# Nanobody substitutions against a DUF4224 domain

A phenylalanine projects from a helix of the target, a DUF4224 domain-containing protein from Rhodobacterales, with arginines and a tyrosine nearby. The binder is a nanobody, numbered sequentially along its chain. All structures here are modeled, so read every binding effect as a prediction rather than a measurement.

Target sequence: MAQGICRMTPVEVPVLELLMREREKALSPREWKFRLAGYGYEIRDVAGRQMVTKLPENTDLGFLPAQGC

Starting nanobody: DVQLVESGGGLVQAGGSLRLSCAASGFTSGFSLMYWGRQAPGKGREWVSGINVVTGYTAYASSVKGRFTISRDNAKNTLYLQMNNLKPEDTALYYCVKDAILYDSSGNPIGSVSYWGQGTQVTVSS

Co-folded model of the target and the binder:
Amino acid sequence: MAQGICRMTPVEVPVLELLMREREKALSPREWKFRLAGYGYEIRDVAGRQMVTKLPENTDLGFLPAQGC
Amino acid sequence: DVQLVESGGGLVQAGGSLRLSCAASGFTSGFSLMYWGRQAPGKGREWVSGINVVTGYTAYASSVKGRFTISRDNAKNTLYLQMNNLKPEDTALYYCVKDAILYDSSGNPIGSVSYWGQGTQVTVSS
């Protein structure tokens, strides 16, 4: 069980809500990432979790929810 | 007040090329995204390619990467899609979209407003 990953700081709720709303609009993961970059966010895969960073400083904002926590 | 007008569509043989244009007018300020989508007869919409008009960042759907090139002429406020090596599968109504990003008082993005063109038909014959 990935207990250490589940304890990592989650992204703040307002940011999470924006990212998920944009995901529902997007027709593909590629469009979603394009939209997020337009808002100044990037998604990176870190040990099976998705880390949200703020561009251009690459500031880690926290993880998206993961299944199995 | 925002208008998006596509042009450049037409009939072309497989392997051919077309350049689409989208003239934008009436928008004011803020960062914005522009992109091309397409819809083939009887199918859902597909996102094709996008550009961030401030940074120049571009992205493409895997089905068109290497064949299509998105660009923008800032002076003319016009979005382009250069389509090369066209295939019958590329047959669709192509439309441009402009998303105006909304920000809160702290400068954080909170959403967007979308403006849509009516589209230009591209038909690729085999």
């Amino acid at each position: 069980m990935a207990q250490g990953i589940c304890r990592m700081t989650p992204v703040e709720v307002p940011v999470l809500e924006l990212l998920m709303r944009e995901r529902e609009k997007a027709l593909s993961p590629r469009e979603w990432k394009f939209r997020l970059a337009g808002y100044g966010y990037e998604i990176r895969d870190v040990a099976g979790r998705q880390m949200v960073t703020k561009l251009p400083e690459n500031t880690d904002l926290g993880f998206l929810p993961a299944q199995g926590c | 007040d925002v208008q998006l007008v596509e042009s450049g569509g037409g009939l072309v043989q497989a392997g051919g090329s077309l350049r689409l244009s989208c003239a934008a007018s009436g928008f004011t300020s803020g960062f914005s995204l522009m992109y091309w989508g397409r819809q083939a007869p009887g199918k859902g919409r597909e996102w094709v390619s996008g550009i961030n008009v401030v940074t120049g960042y571009t992205a493409y759907a895997s089905s068109v990467k290497g064949r299509f090139t998105i660009s923008r002429d800032n002076a003319k406020n016009t979005l382009y899609l250069q389509m090369n090596n066209l295939k019958p599968e590329d047959t669709a109504l192509y439309y441009c979209v402009k998303d105006a990003i909304l920000y809160d008082s702290s400068g954080n993005p909170i959403g967007s407003v979308s403006y849509w063109g009516q589209g230009t038909q591209v038909t690729v014959s085999s």

In the starting model, binder L33, Y35, W47, Y57 and A59 surround that phenylalanine, target F34. Binder D99 forms a salt bridge with target R35, and the rest of the CDR3 loop reaches target L18, R21, K25 and Y39. Each mutant is compared with the parent sequence, meaning the best design so far. All substitutions are in the binder.

## Y57→P

Problem: Is binding lost with Y57→P?

Solution: Yes, predicted binding declines. In CDR2, Y57 rests against target F34 and A37, whereas the proline mutant cannot be placed reliably. Proline removes a broad aromatic surface and restricts the backbone, and either could explain the decline.

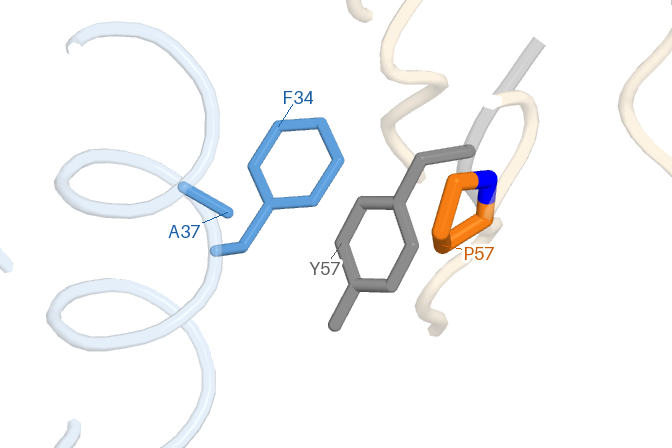
Y57→P beside target F34 and A37, with the old side chain gray, the new one orange and target residues blue. Only one of the repeated predictions is pictured each time, with dashes for its possible hydrogen bonds; only those that persist from model to model count as bonds in the text.

## I110→F and S112→K

Problem: Can I order I110→F with S112→K without worrying about losing binding?

Solution: No, predicted binding drops sharply. In the parent's CDR3, the I110 backbone hydrogen-bonds to target R21, and S112 hydrogen-bonds to target K25 and Y39. The mutant has no dependable binding geometry. Added bulk and positive charge are both suspects, and this pair alone cannot separate them.

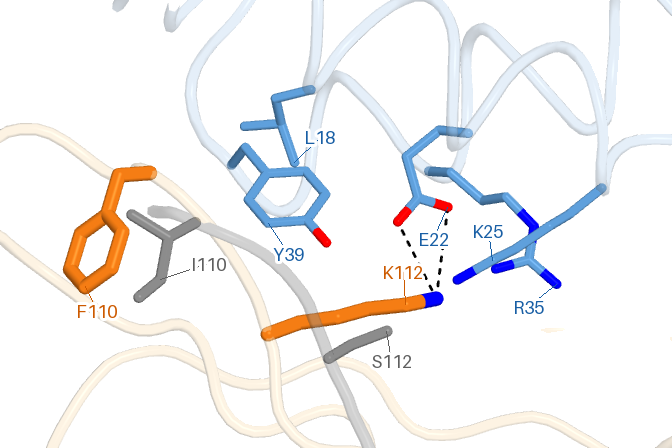
I110→F and S112→K with target L18, E22, K25, R35 and Y39.

## S112→K

Problem: Should I expect S112→K alone to boost binding?

Solution: No, expect a decline. The model again fails to settle on an arrangement. Lysine removes the hydroxyl that bonds to target K25 and Y39, and may be repelled by target K25 and R35. The double mutant fares worse still, suggesting that I110→F adds its own penalty there.

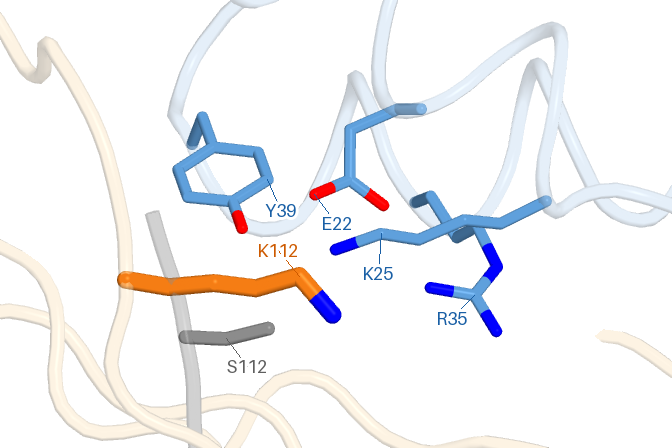
S112→K with target E22, K25, R35 and Y39.

## G111→I

Problem: Does the G111→I mutant gain or lose affinity for the target?

Solution: It loses predicted affinity. G111 in CDR3 only grazes target L18, R21 and Y39, and with isoleucine the placement becomes uncertain. A branched side chain may crowd the interface or forbid a backbone shape that glycine allows.

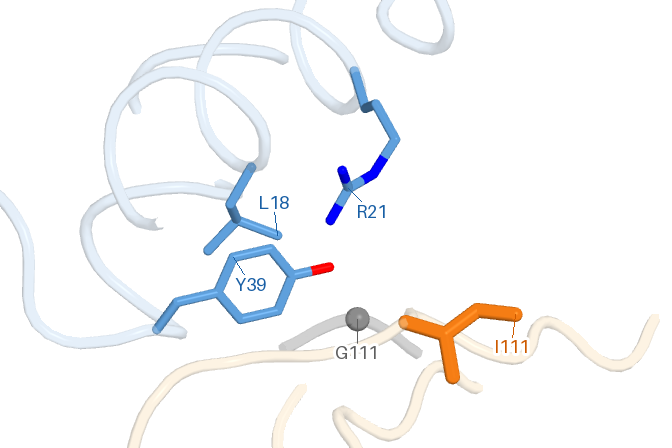
G111→I with target L18, R21 and Y39.

## N52→D

Problem: What is your best estimate of whether N52→D strengthens, weakens or preserves binding?

Solution: It roughly preserves it, by this estimate, and the parent sequence stays. Both residues at this CDR2 position just brush target F34, A37 and G38. Aspartate is about the size of asparagine, and this nonpolar patch offers its charge no partner.

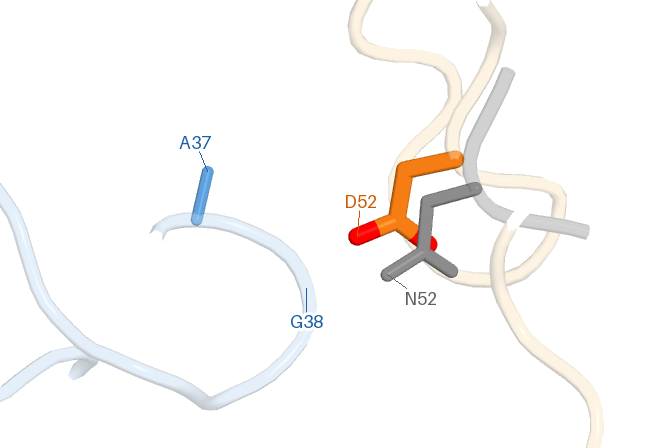
N52→D beside target A37 and G38.

## G50→A and P109→L

Problem: Would you expect G50→A with P109→L to help the binder engage the target?

Solution: No, the pair should hinder engagement. G50 in CDR2 lightly touches target F34, while P109 in CDR3 sits against target L18 and Y39. The mutant's contacts are unresolved. Alanine could crowd F34, or losing proline could loosen the loop, but neither effect is isolated.

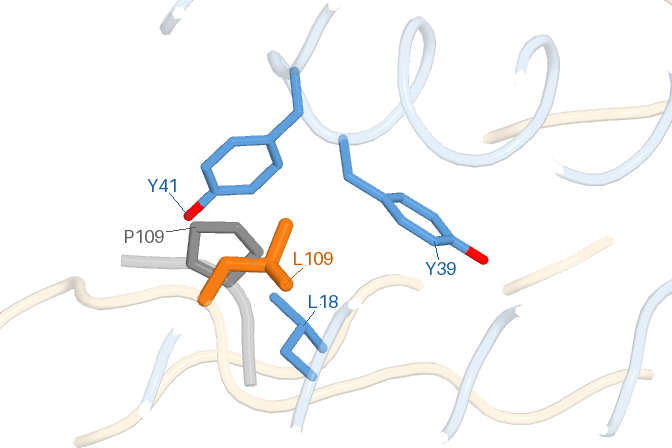
P109→L with target L18, Y39 and Y41.

## G50→R

Problem: Is binding lost with G50→R?

Solution: Yes, predicted binding falls steeply. The glycine's light contact with target F34 gives way to a complex that cannot be modeled with confidence. A long, charged side chain probably cannot fit where the binder closes around that ring.

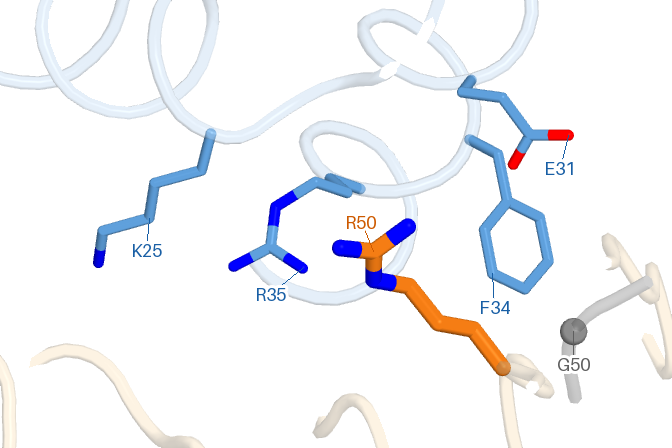
G50→R with target K25, E31, F34 and R35.

## L33→R and I110→V

Problem: Can I order L33→R with I110→V without worrying about losing binding?

Solution: Yes, predicted binding holds about steady, though the pair is not carried forward. L33 in CDR1 lies against target F34, R35 and G38. Arginine instead packs with target F34, R35 and Y39, forms a salt bridge with E22 and hydrogen-bonds to the R35 backbone, but it also brings like charge near R35.

Meanwhile, binder V110 merely skims target L18 and R21. The backbone bond to R21 disappears, as does the bond from binder S112 to target Y39. Gains and losses may cancel.

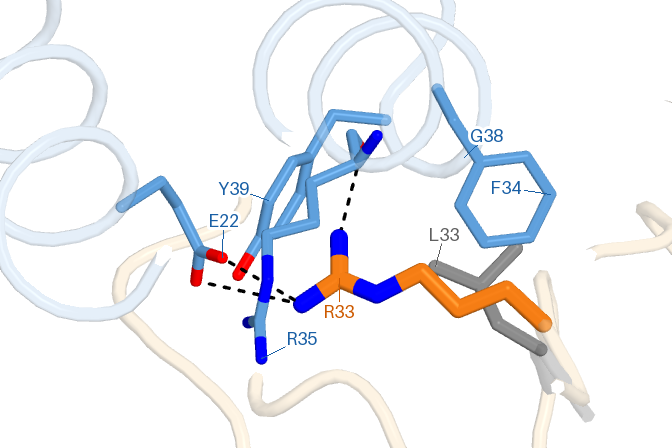
L33→R with target E22, F34, R35, G38 and Y39.

## L33→Y and G111→E

Problem: Should I expect L33→Y with G111→E to boost binding?

Solution: No, a decline is predicted. No trustworthy arrangement emerges. Tyrosine may be too wide for leucine's place against target F34, R35 and G38, or glutamate may disturb the loop beside target L18, R21 and Y39. Either could be responsible.

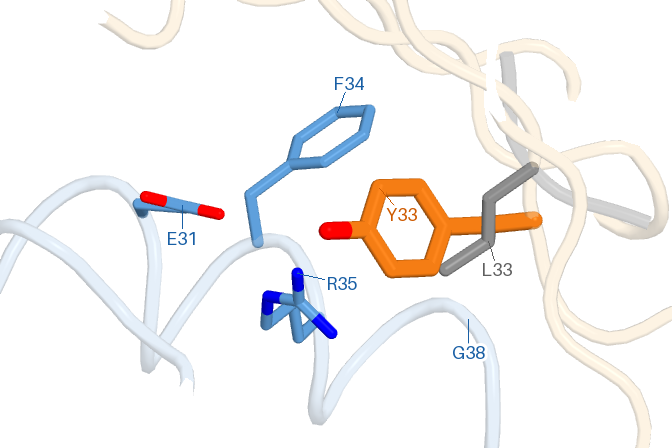
L33→Y with target E31, F34, R35 and G38.

## S114→K

Problem: Does the S114→K mutant gain or lose affinity?

Solution: It loses affinity in the prediction. S114 in CDR3 makes no lasting contact with the target, and the mutant's position is uncertain, so contacts do not explain the loss. Extra positive charge may be unwelcome near a site rich in arginine and lysine.

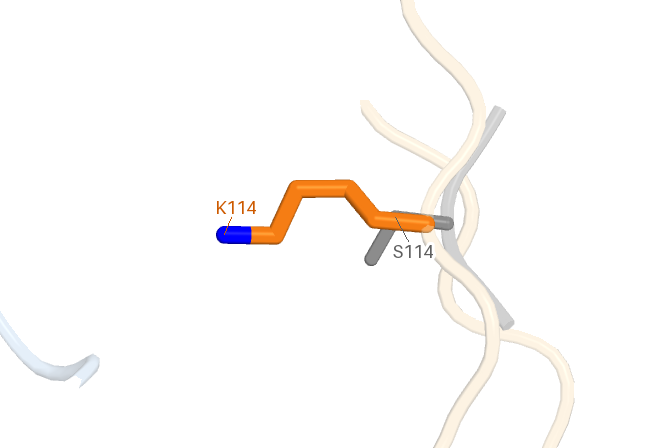
S114→K, with no target residue close enough to draw.

## A100→N

Problem: By your best estimate, does A100→N strengthen, weaken or preserve binding?

Solution: It strengthens it, by this estimate, and the mutant becomes the parent sequence. Neither residue at this CDR3 position touches the target consistently, so direct contacts give no explanation. Asparagine might steady the loop between binder D99 and I101, which both meet the target.

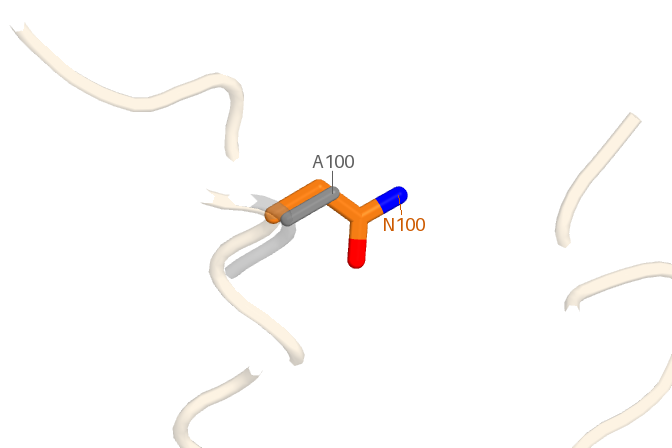
A100→N, with no target residue near enough to show.

## G50→M

Problem: Would you expect G50→M to help the binder engage the target?

Solution: No, it should hinder engagement severely. Where glycine just reaches target F34, methionine leaves the model without a convincing fit. Methionine is uncharged and normally suits aromatic neighbors, so its result alongside arginine's points to a lack of room.

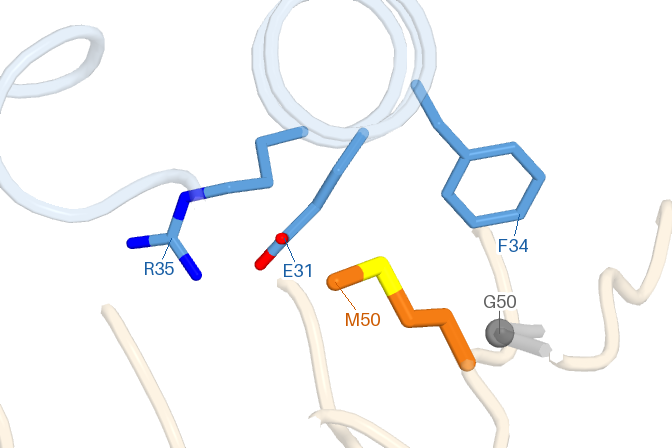
G50→M with target E31, F34 and R35.

## G111→S

Problem: Is binding lost with G111→S?

Solution: Yes, modeled binding declines. In the current parent, the G111 backbone hydrogen-bonds to target Y39. Serine loses that bond and only grazes target L18, R21 and Y39. Since small serine and bulky isoleucine both cost something, the loop probably depends on glycine's backbone freedom or close approach.

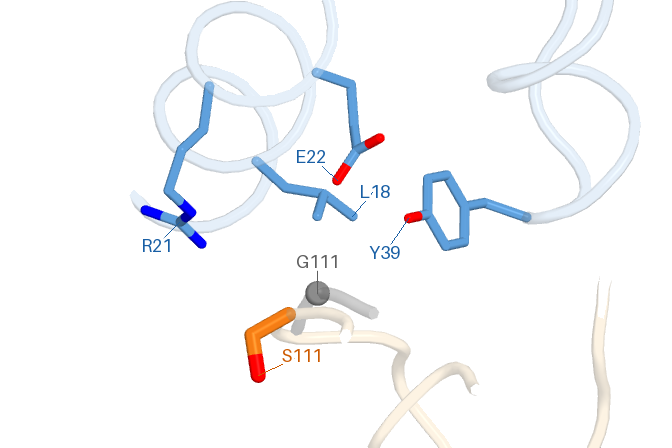
G111→S with target L18, R21, E22 and Y39.

## G50→D

Problem: Can I order G50→D without worrying about losing binding?

Solution: No, expect a large drop. Aspartate replaces the glycine beside target F34, and the complex no longer takes a clear shape. Positive, neutral and negative side chains all fare badly here, which suggests that size matters more than charge.

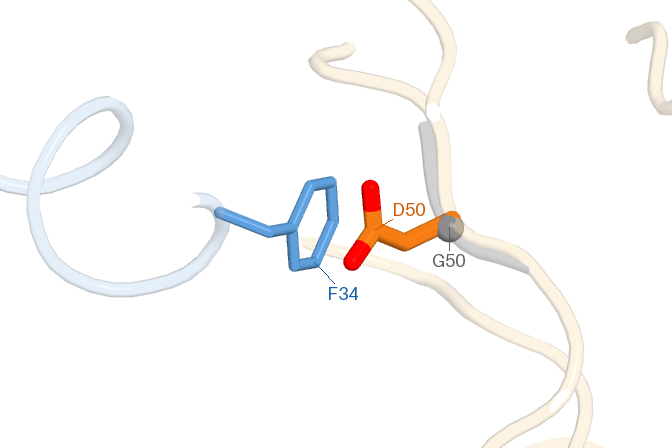
G50→D laid onto the parent's pose, beside target F34.

## I101→N and I110→V

Problem: Should I expect I101→N with I110→V to boost binding?

Solution: No, expect a steep decline. In the parent's CDR3, I101 leans on target Y39 and the I110 backbone bonds to target R21. Neither contact can be confirmed in the mutant. Asparagine is a plausible culprit, since it removes nonpolar surface from the tyrosine ring and I110→V is tolerated alongside L33→R. However, neither substitution is tested alone.

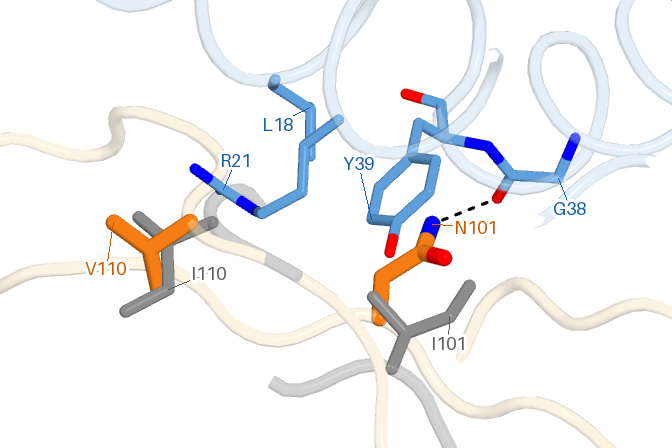
I101→N and I110→V with target L18, R21, G38 and Y39.

## L33→M

Problem: Does the L33→M mutant gain or lose affinity?

Solution: It gains predicted affinity and becomes the parent sequence, retaining A100→N. Methionine keeps leucine's contacts with target F34, R35 and G38 and extends to Y39. Its flexible, unbranched chain seems to reach that ring as arginine does, without placing positive charge beside target R35.

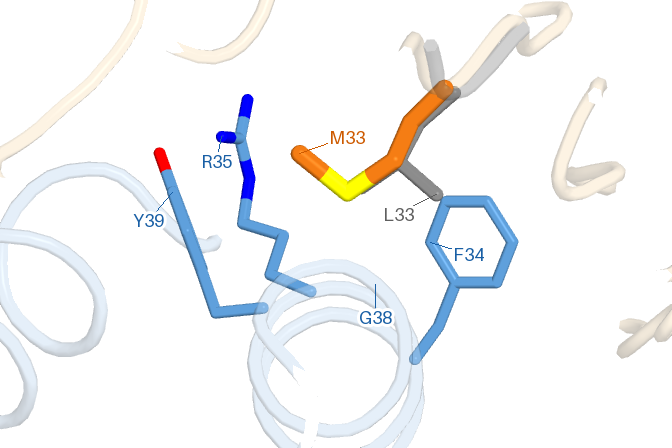
L33→M with target F34, R35, G38 and Y39.

## S112→N

Problem: Would you estimate that S112→N strengthens, weakens or preserves binding?

Solution: It weakens it, by this estimate. Serine hydrogen-bonds to target K25 and Y39, while asparagine keeps the Y39 bond and trades K25 for E22. That swap does not obviously explain the loss. Lysine also does worse, so the position may simply prefer a small side chain.

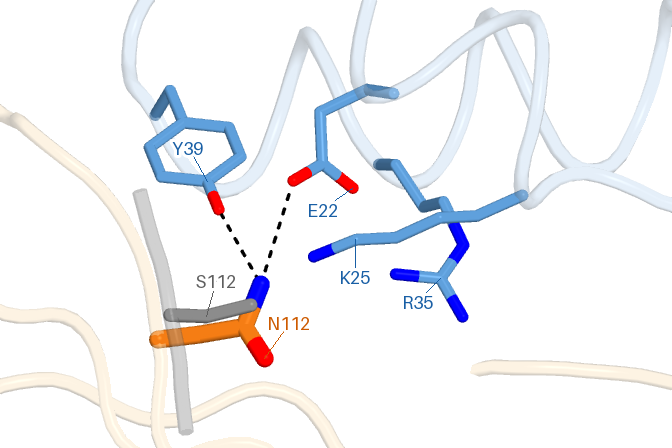
S112→N with target E22, K25, R35 and Y39.

## G30→S and N52→V

Problem: Would you expect G30→S with N52→V to help the binder engage the target?

Solution: Yes, the pair should help, and both substitutions are kept. Position 30 in CDR1 makes no regular target contact before or after. N52 barely reaches target F34 and G38, whereas valine packs against F34, A37 and G38, a nonpolar patch that suits its methyl groups. The gain comes even though binder S112 loses its bond to target K25. Valine offers the more visible explanation, but a contribution from serine cannot be excluded.

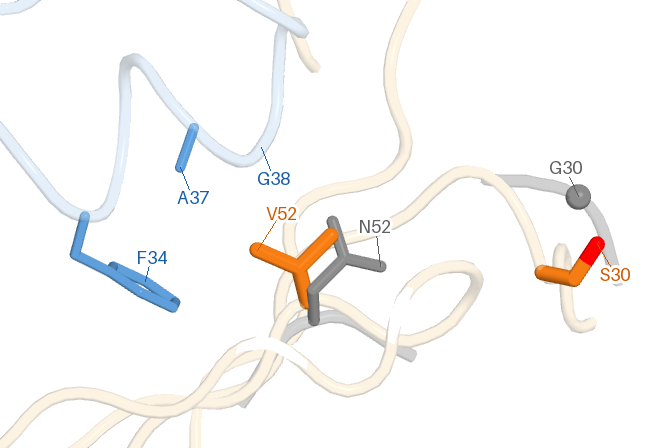
G30→S and N52→V with target F34, A37 and G38.

## The resulting design

The best design combines G30→S, L33→M, N52→V and A100→N. It is predicted to bind far better than the starting nanobody, with moderate confidence in the modeled interface.

Final nanobody: DVQLVESGGGLVQAGGSLRLSCAASGFTSSFSMMYWGRQAPGKGREWVSGIVVVTGYTAYASSVKGRFTISRDNAKNTLYLQMNNLKPEDTALYYCVKDNILYDSSGNPIGSVSYWGQGTQVTVSS

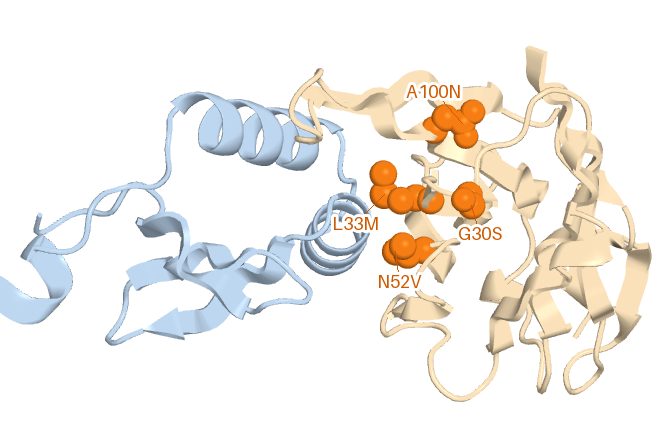
The whole final complex, with the target pale blue, the binder pale orange and side chains that differ from the start as orange spheres.

## What this target wants

The predictions favor a close, largely nonpolar enclosure around target F34. Binder Y35, W47, Y57 and A59 line it, flexible M33 reaches on to target Y39, and compact V52, gained together with S30, covers target A37 and G38. Glycine at binder position 50 appears to leave the ring the room it needs.

In CDR3, the models favor nonpolar I101 and P109 against target Y39, glycine at 111, a small hydroxyl at 112 and asparagine at 100, just off the interface. Binder D99 and Y35 hold target R35, while the Y60 and I110 backbones bond to target R30 and R21, respectively, although D99, Y35 and Y60 are never varied.

The same predictions argue against larger residues at binder positions 50, 111 and 112, proline at 57 and lysine at 114. Polar I101→N and bulky I110→F also deserve caution, though each is seen only in a pair. Overall, the predictions favor extending nonpolar contact along the target helix while leaving the tight spots small.